# Mutating a minibinder against a CpXC domain-containing protein

The target is a CpXC domain-containing protein from Mycoplasmopsis.

Target sequence: MGTKVTAKCIKCNRVFDYLFGNIQEYDLFNTFLSIFEQKQKNLFIKDIFFEVFKTMLKSDQKLDDLTDEYIDKLLEENYYRVQNFFFSEEITLLQKNIIVGHEIRVHTAYNTDLEPEQREMIYLPLLKIKLLDGTEYNRRYTLNAKFVDFTQDQAFLSCCVCDEISCSIIREENFE

Starting binder: MTEEQRRAYREFLEVGAAMARSGNLQMFRLLHFLFVPPGATLEQRAQAYRRVTELARKYLAKQ

This is the structural model for those sequences.
């Protein structure tokens, strides 16, 4: 479940949007990792990606209206989206290991290297991969990101400009 | 989000549930994966949801 929060800073009066959790925009990559885990094939190799996904689409001939040309176009676009989402070290990790779990959750952060008035909320997908040997990979970002915090009563969130937990919630929307 | 966009999403969720009940959850996830791009606008997502809904309903109608 994902959440969008809108909040206003009681000190600077700026309004911000925050994203947390399982956001639909990243379902594509969760699905990819689920299939990767299930098939135990290197889906980062284009020919294997095409073979696996084309076979799945045609497995029971119920979608025979989709032409091979159309399917190839879809797979080409999605192959590049997958290649661009994962860091090179993550691709290497997935190619060399058996995964037994994965999670992609979005969290809201801001870059503290920027001057306060230049800061904006950014939404970072946090990838977690659990390997068969029990180790766990967690995606790290090279930018100096400070993740948004809540007060214990969850009434306030971080303001990226004031660098304080001073934003009062105006609206909250949950996604399934 | 417009009323039409909410309807598109609701129908998408309904057909997803129907796909799951019939043992076709993996196919529904594949259609979602292939047709709903990341970073899409609200209208682009609604169009994608309508297309997936159409394909999934056709899939379920075949025996």
């Amino acid at each position: 479940m994902g959440t969008k929060v809108t909040a206003k800073c009681i000190k600077c009066n700026r309004v911000f949007d925050y994203l947390f959790g399982n956001i639909q925009e990243y379902d594509l990559f969760n699905t990819f990792l689920s299939i990767f885990e299930q098939k135990q094939k290197n889906l980062f190799i284009k020919d294997i990606f095409f073979e696996v996904f084309k076979t799945m689409l045609k497995s029971d001939q119920k979608l025979d209206d989709l032409t091979d040309e159309y399917i190839d176009k879809l797979l080409e676009e999605n192959y590049y989206r997958v290649q661009n989402f994962f860091f090179s070290e993550e691709i290497t990790l997935l190619q060399k290991n058996i995964i037994v779990g994965h999670e992609i959750r979005v969290h809201t952060a801001y870059n503290t290297d920027l001057e306060p008035e230049q800061r904006e909320m950014i939404y970072l997908p946090l990838l977690k991969i659990k390997l068969l040997d029990g180790t766990e990979y967690n995606r790290r970002y090279t930018l100096n990101a400070k993740f948004v915090d809540f007060t214990q009563d969850q009434a306030f969130l971080s303001c990226c400009v004031c660098d304080e937990i001073s934003c009062s919630i105006i609206r909250e929307e949950n996604f399934e | 989000m417009t009323e039409e966009q909410r309807r598109a999403y609701r129908e998408f969720l309904e057909v997803g549930a129907a796909m799951a009940r019939s043992g076709n959850l993996q196919m529904f996830r594949l259609l979602h994966f292939l047709f709903v791009p990341p970073g899409a606008t609200l209208e682009q997502r609604a169009q994608a949801y309508r297309r997936v809904t159409e394909l999934a309903r056709k899939y379920l109608a075949k025996q």

All structures and binding outcomes here are computed predictions, not experimental measurements.

## L30Y/L34F/Y49S

The variant L30Y/L34F/Y49S ranks lower than the starting binder, which remains the working design. Originally, binder L30 rests against target F53, M56 and L57, binder L34 meets target L57, L75 and N78, and binder Y49 hydrogen-bonds to target Q24. The variant cannot be placed reliably on the target. Aromatic rings may be too bulky for the leucine sites, and serine may be too short to replace tyrosine.

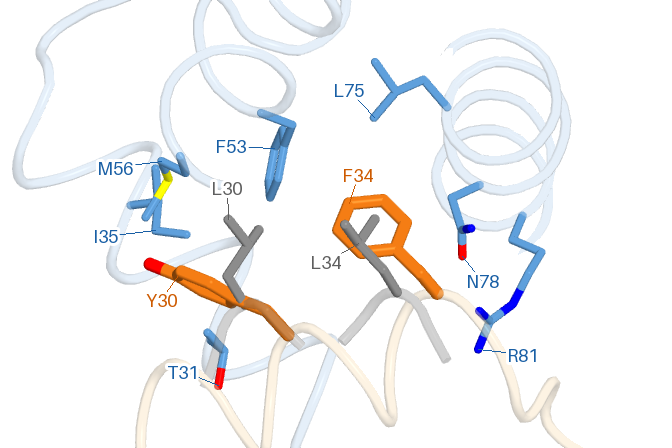
L34F and L30Y, with old side chains in gray, new ones in orange, and target residues including F53, M56, L75 and N78 in blue. These views use one predicted model apiece and draw its polar contacts as dashes; the discussion ignores those that don't recur across predictions.

## L30I/L34H

L30I/L34H also ranks lower. Its placement is uncertain, so there are no new contacts to compare. Isoleucine keeps binder position 30 hydrophobic but branches closer to the backbone, while histidine brings a polar ring to position 34, whose target neighbors are largely nonpolar. Either could spoil the fit.

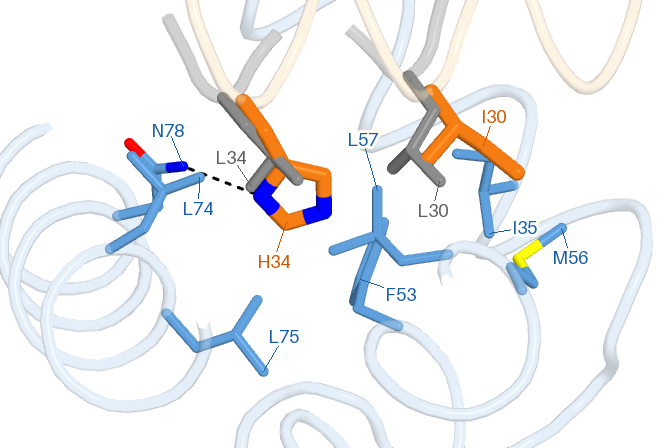
L34H and L30I with target residues including F53, M56, L57 and L75.

## M27Q/F35N

With M27Q/F35N, the design ranks lower. Binder M27 only grazes target M56, L57, S59 and L63, whereas binder F35 lies against target Y70 and L74. Both become polar amides, and no dependable complex emerges. A plausible cost is the loss of hydrophobic cover over these target residues.

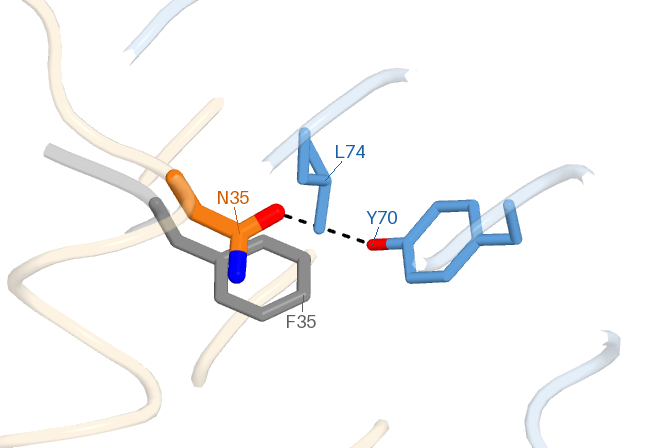
F35N beside target Y70 and L74.

## H32R/P37R

H32R/P37R ranks higher and becomes the working design. Binder H32 simply rests against target D27, but R32 forms a salt bridge with it. In the loop after the binder's second helix, P37 hardly reaches target R81, while R37 lies against it and pairs with target E77.

The binder also gains a salt bridge from R45 to target E25 and gives up some contacts, including that of L34 with target L75. The new charge pairs probably outweigh these losses and the repulsion between binder R37 and target R81, though neither mutation can be credited alone.

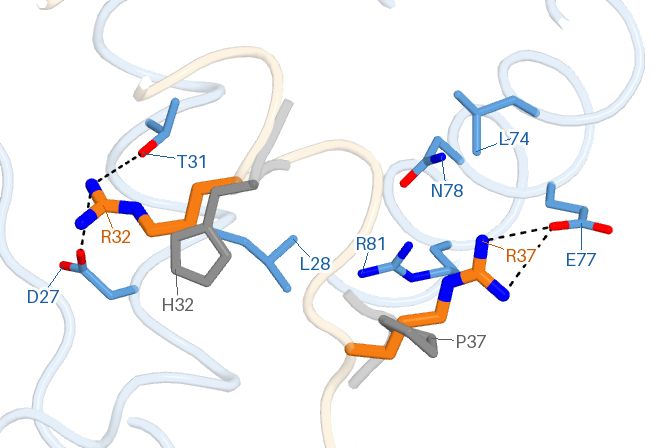
P37R and H32R with target residues including D27, E77 and R81.

## N24S/R32M/P38E

N24S/R32M/P38E ranks much higher, and all three mutations are carried forward. Binder P38 sits against target E25, Y26, L28 and F29. Its replacement, E38, keeps the contacts with E25 and F29 and adds a salt bridge to target R81. At binder position 32, methionine trades the salt bridge with target D27 for hydrophobic contact with target L28. Neither residue at binder position 24 holds a steady contact.

Nearby, binder V36 now meets target L28, and binder F33 gains target R81 while losing target F49. Covering L28 and balancing the charge of R81 are both plausible benefits, but they cannot be separated here.

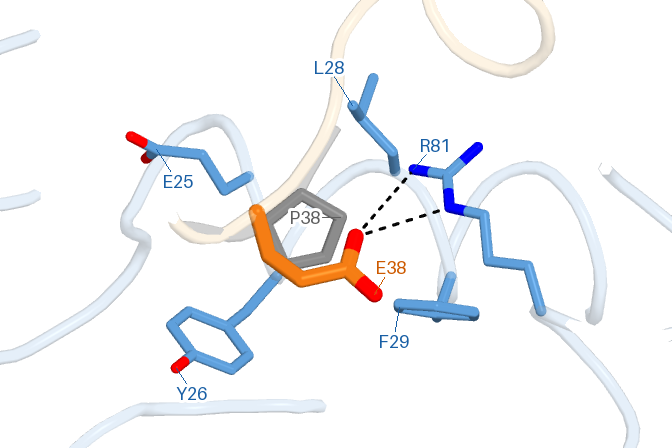
P38E among target E25, Y26, L28, F29 and R81.

## L34D/Q63M

L34D/Q63M ranks far below the new working design. Binder L34 nestles among target L57, L74 and N78, and its backbone hydrogen-bonds to N78. Binder Q63 merely brushes target K62. The variant has no reliable placement, and aspartate is the likelier cause, because stripping water from a charge to bury it among leucines is costly.

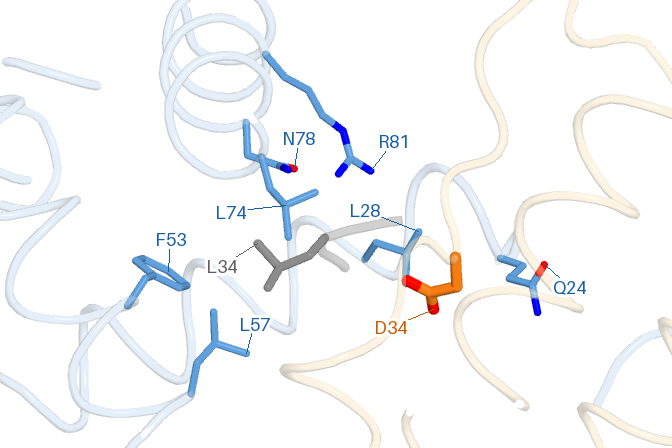
L34D laid onto the earlier design's pose, with target residues including L57, L74 and N78.

## R29F/L34E

R29F/L34E likewise ranks much lower. Binder R29 has only a glancing contact with target T31, so it has less to lose than binder L34. The new contacts cannot be determined, but glutamate would bring the same charge as aspartate to the hydrophobic site around target L57 and L74. The added phenylalanine may also contribute.

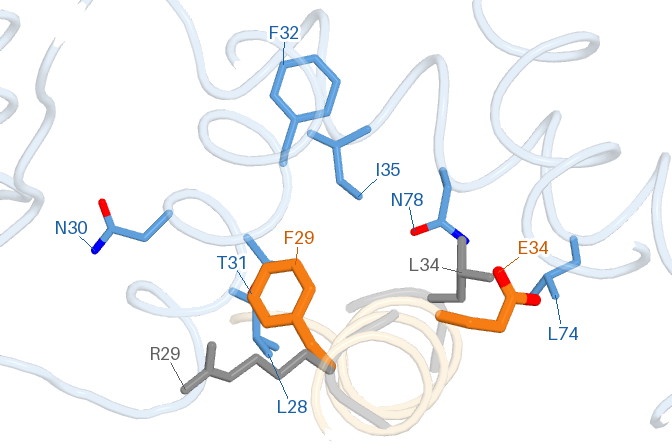
L34E and R29F laid onto the earlier design's pose, with target residues including T31, L74 and N78.

## M27F/K62Y

A large drop in rank follows M27F/K62Y. Binder M27 contacts target L57 in the working design, whereas F27 lies against target L63. Binder Y62 still touches target K62 but cannot keep the old lysine's salt bridge to target D64. Binder Y59 also loses its hydrogen bond to target D60 and its packing with target K62 and L63, suggesting that one or both new rings displace it.

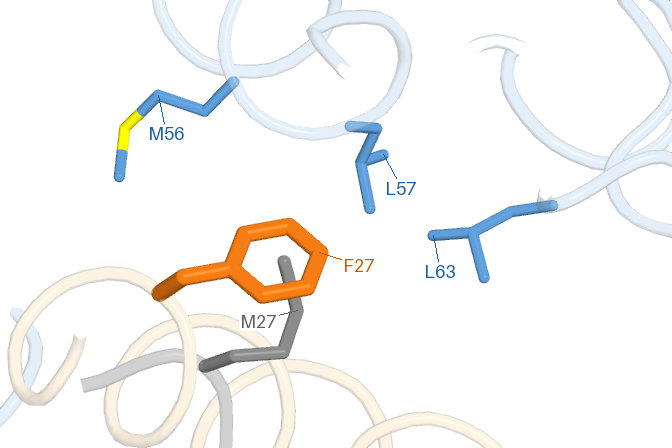
M27F with target M56, L57 and L63.

## F12Y/E38Y/Y49N

F12Y/E38Y/Y49N ranks far lower. No trustworthy complex is predicted, so only the old contacts offer clues. Tyrosine lacks the charge that pairs binder E38 with target R81, and asparagine may not reach target Q24 as binder Y49 does. Binder F12 only skims target Q24, and the effect of its added hydroxyl is unclear.

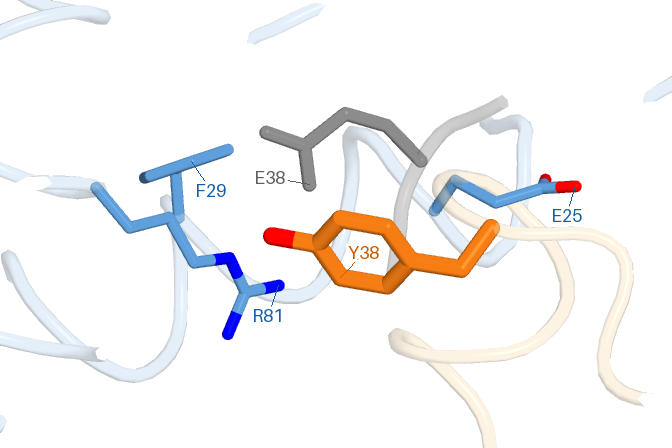
E38Y laid onto the earlier design's pose, with target E25, F29 and R81.

## L13G/F35I

L13G/F35I ranks higher, and both mutations join the working design. Binder position 13 has no stable target contact before or after. Binder I35 touches target Y70 and L74 more lightly than F35 does, while its neighbor L34 regains contact with target L75. A smaller side chain that is still hydrophobic may let that leucine settle better, although an indirect effect of the glycine cannot be excluded.

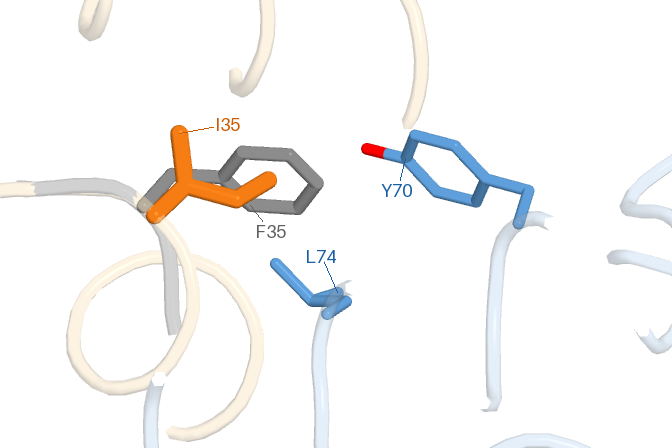
F35I beside target Y70 and L74.

## Q26H/Y59H

The pair Q26H/Y59H ranks lower. Binder Q26 hydrogen-bonds to target Q38, but H26 finds no steady partner. Binder Y59 hydrogen-bonds to target D60 and lies along target D60, K62 and L63, of which H59 retains only K62. Histidine can form hydrogen bonds, but it appears to lack the reach or geometry for these two.

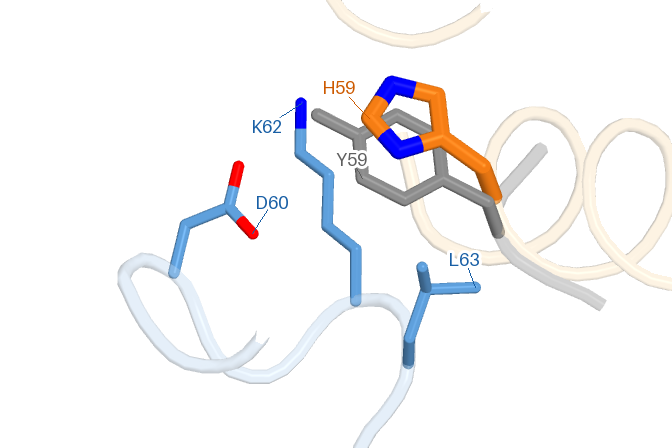
Y59H with target D60, K62 and L63.

## G39P/A40E

G39P/A40E lowers the rank. The backbone of binder G39 hydrogen-bonds to target E25, while proline, which has no backbone NH to donate, only rests against it. Binder A40 grazes the same target glutamate, and E40 makes no lasting contact, perhaps because like charges repel.

Binder E38 also loses target F29 and R81, and binder R45 loses its hydrogen bond to target Q24. These wider losses suggest that the binder's loop changes shape.

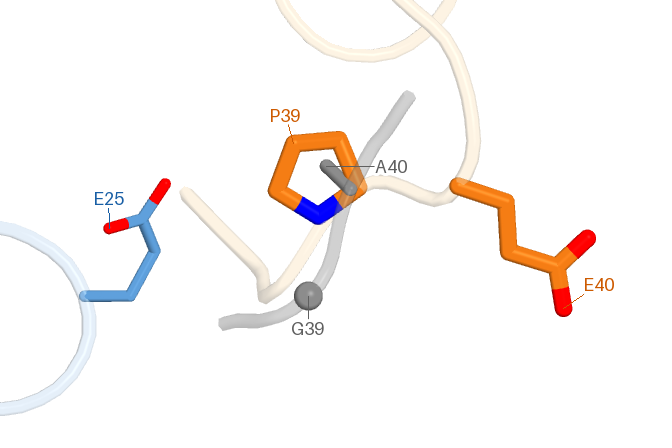
G39P and A40E near target E25, with the old binder laid onto the new pose.

## M27L/K62R/Q63R

M27L/K62R/Q63R ranks below the working design. Binder M27 lightly touches target M56, L57 and L63, and L27 keeps only the last. Binder R62 meets target K62 as the lysine does, while binder R63 loses the glutamine's faint contact there. These small differences explain little, though binder Y59 also parts from target L63, which may matter more.

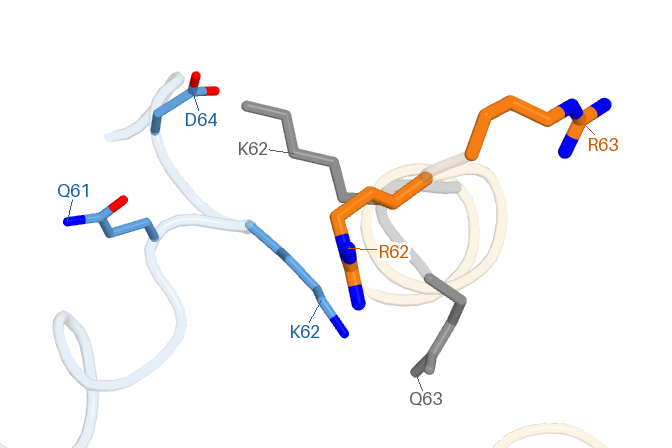
K62R and Q63R with target Q61, K62 and D64.

## L31F/F33Y

With L31F/F33Y, the design ranks much lower. Binder F33 fills a pocket lined by target L28, T31, F32, F53, R81 and V82. Y33 keeps the backbone hydrogen bond to target R81 but packs against only L28 and T31, so its hydroxyl may be unwelcome in the nonpolar interior.

Binder F31 presses on target L63 more than L31 does and could also shift the binder. Hydrogen bonds from binder R45 and Y49 to target Q24, and from binder R51 to target Y70, disappear. A new salt bridge between binder K62 and target D65 apparently cannot compensate.

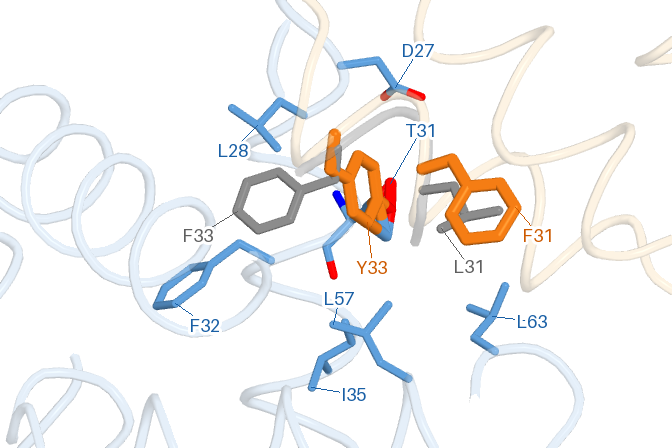
F33Y and L31F with target residues including L28, T31, F32 and L63.

## S24G/V36E

S24G/V36E ranks lower. Like the valine, binder E36 contacts target L28 and makes a backbone hydrogen bond to target R81. It adds a hydrogen bond to target Q24, but binder R45 loses its own bond to that residue. This exchange may not repay the cost of placing a charge beside a leucine. Binder position 24 still has no steady contact, although glycine could loosen its helix.

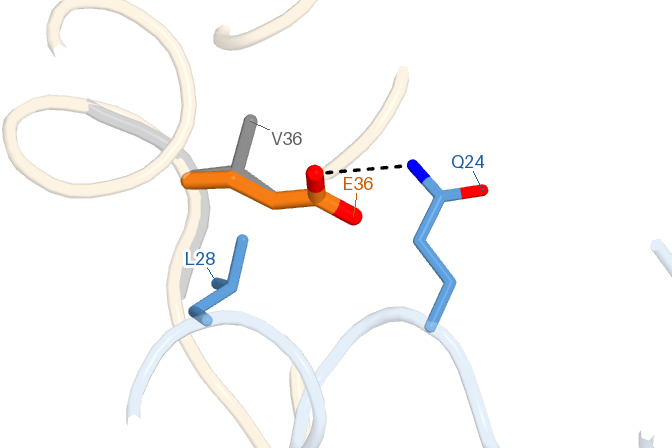
V36E with target Q24 and L28.

## I35V/R37W/R45Y

The rank falls sharply with I35V/R37W/R45Y. Binder W37 lies against target E77 and R81 without the arginine's salt bridge to E77. Binder Y45 touches and hydrogen-bonds to target E25, replacing a salt bridge there and a hydrogen bond to target Q24. Binder V35 no longer reaches target Y70, and binder L34 loses target L74. Removing the charged partners of the target's glutamates is a likely cost, but poorer packing may share the blame.

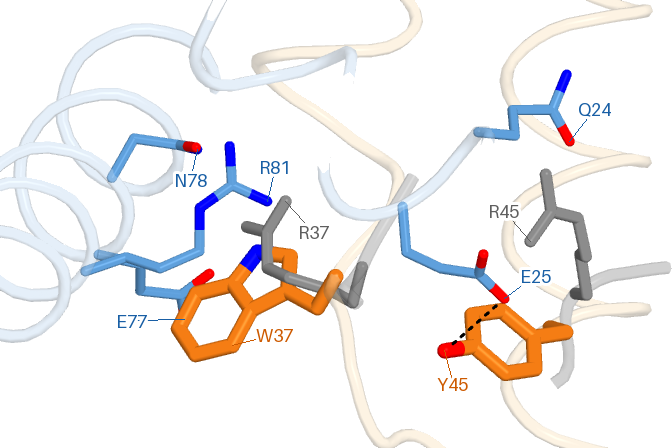
R37W and R45Y with target residues including Q24, E25, E77 and R81.

## E38P/K62R

E38P/K62R ranks far lower. Restoring proline at binder position 38 exchanges the salt bridge to target R81 and the contact with target F29 for packing against target E25. Binder F33 also loses its packing with target R81. Because binder position 62 touches target K62 either way, losing the glutamate is the more probable cause, consistent with the earlier rise in the variant containing P38E.

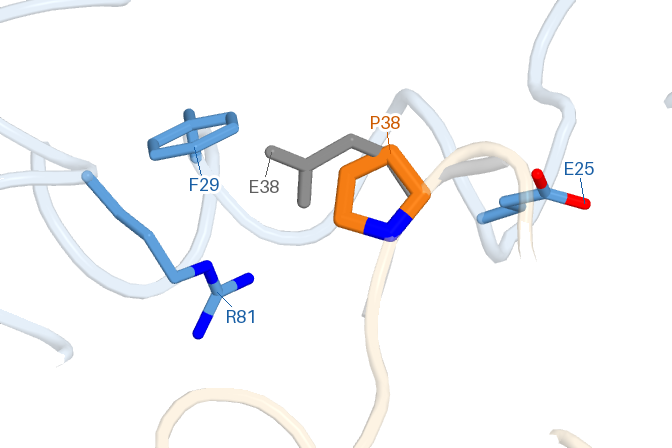
E38P with target E25, F29 and R81.

## The resulting design: L13G/N24S/H32M/F35I/P37R/P38E

The best design carries L13G/N24S/H32M/F35I/P37R/P38E. It ranks far higher than the starting binder, and its interface is predicted with confidence.

Final sequence: MTEEQRRAYREFGEVGAAMARSGSLQMFRLLMFLIVREGATLEQRAQAYRRVTELARKYLAKQ

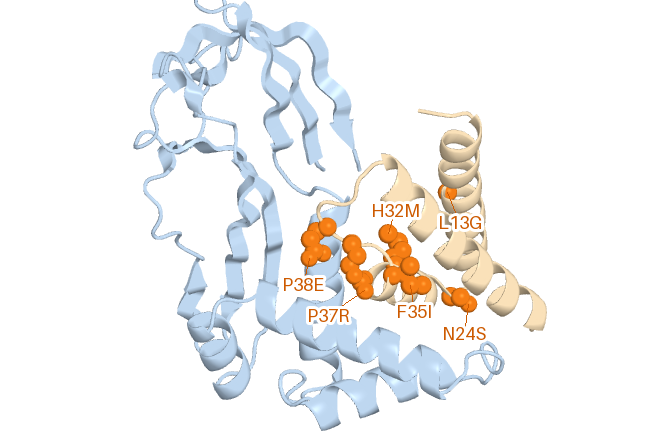
The whole final complex, with the target in pale blue, the binder in pale orange and side chains that differ from the start as orange spheres.

## What this target wants from a binder

The predictions favor a hydrophobic center on the binder's second helix. Binder L30 covers target F53, M56 and L57, binder F33 fills the pocket around target F32, F53 and V82, and binder L34 sits among target L57, L74 and L75. Beside them, the preferred side chains are nonpolar and moderate in size: binder M32 and V36 against target L28, and isoleucine at binder position 35.

Around that center, the predictions favor complementary charges, with binder R37 facing target E77, binder E38 facing target R81, and binder R45 facing target E25. Glycine at binder position 39 offers its backbone to target E25 as well. Long polar side chains supply further hydrogen bonds, from binder Q26, Y49 and Y59 to target Q38, Q24 and D60, respectively.

For predicted binding, the changes to avoid are charge, polarity or extra bulk in the hydrophobic center, aromatic replacements for the charged residues, proline at binder position 38 or 39, and shorter substitutes for binder Y49 and Y59. Every variant combines mutations, so each preference at a single position remains an inference, with the most consistent support for binder L34 and E38.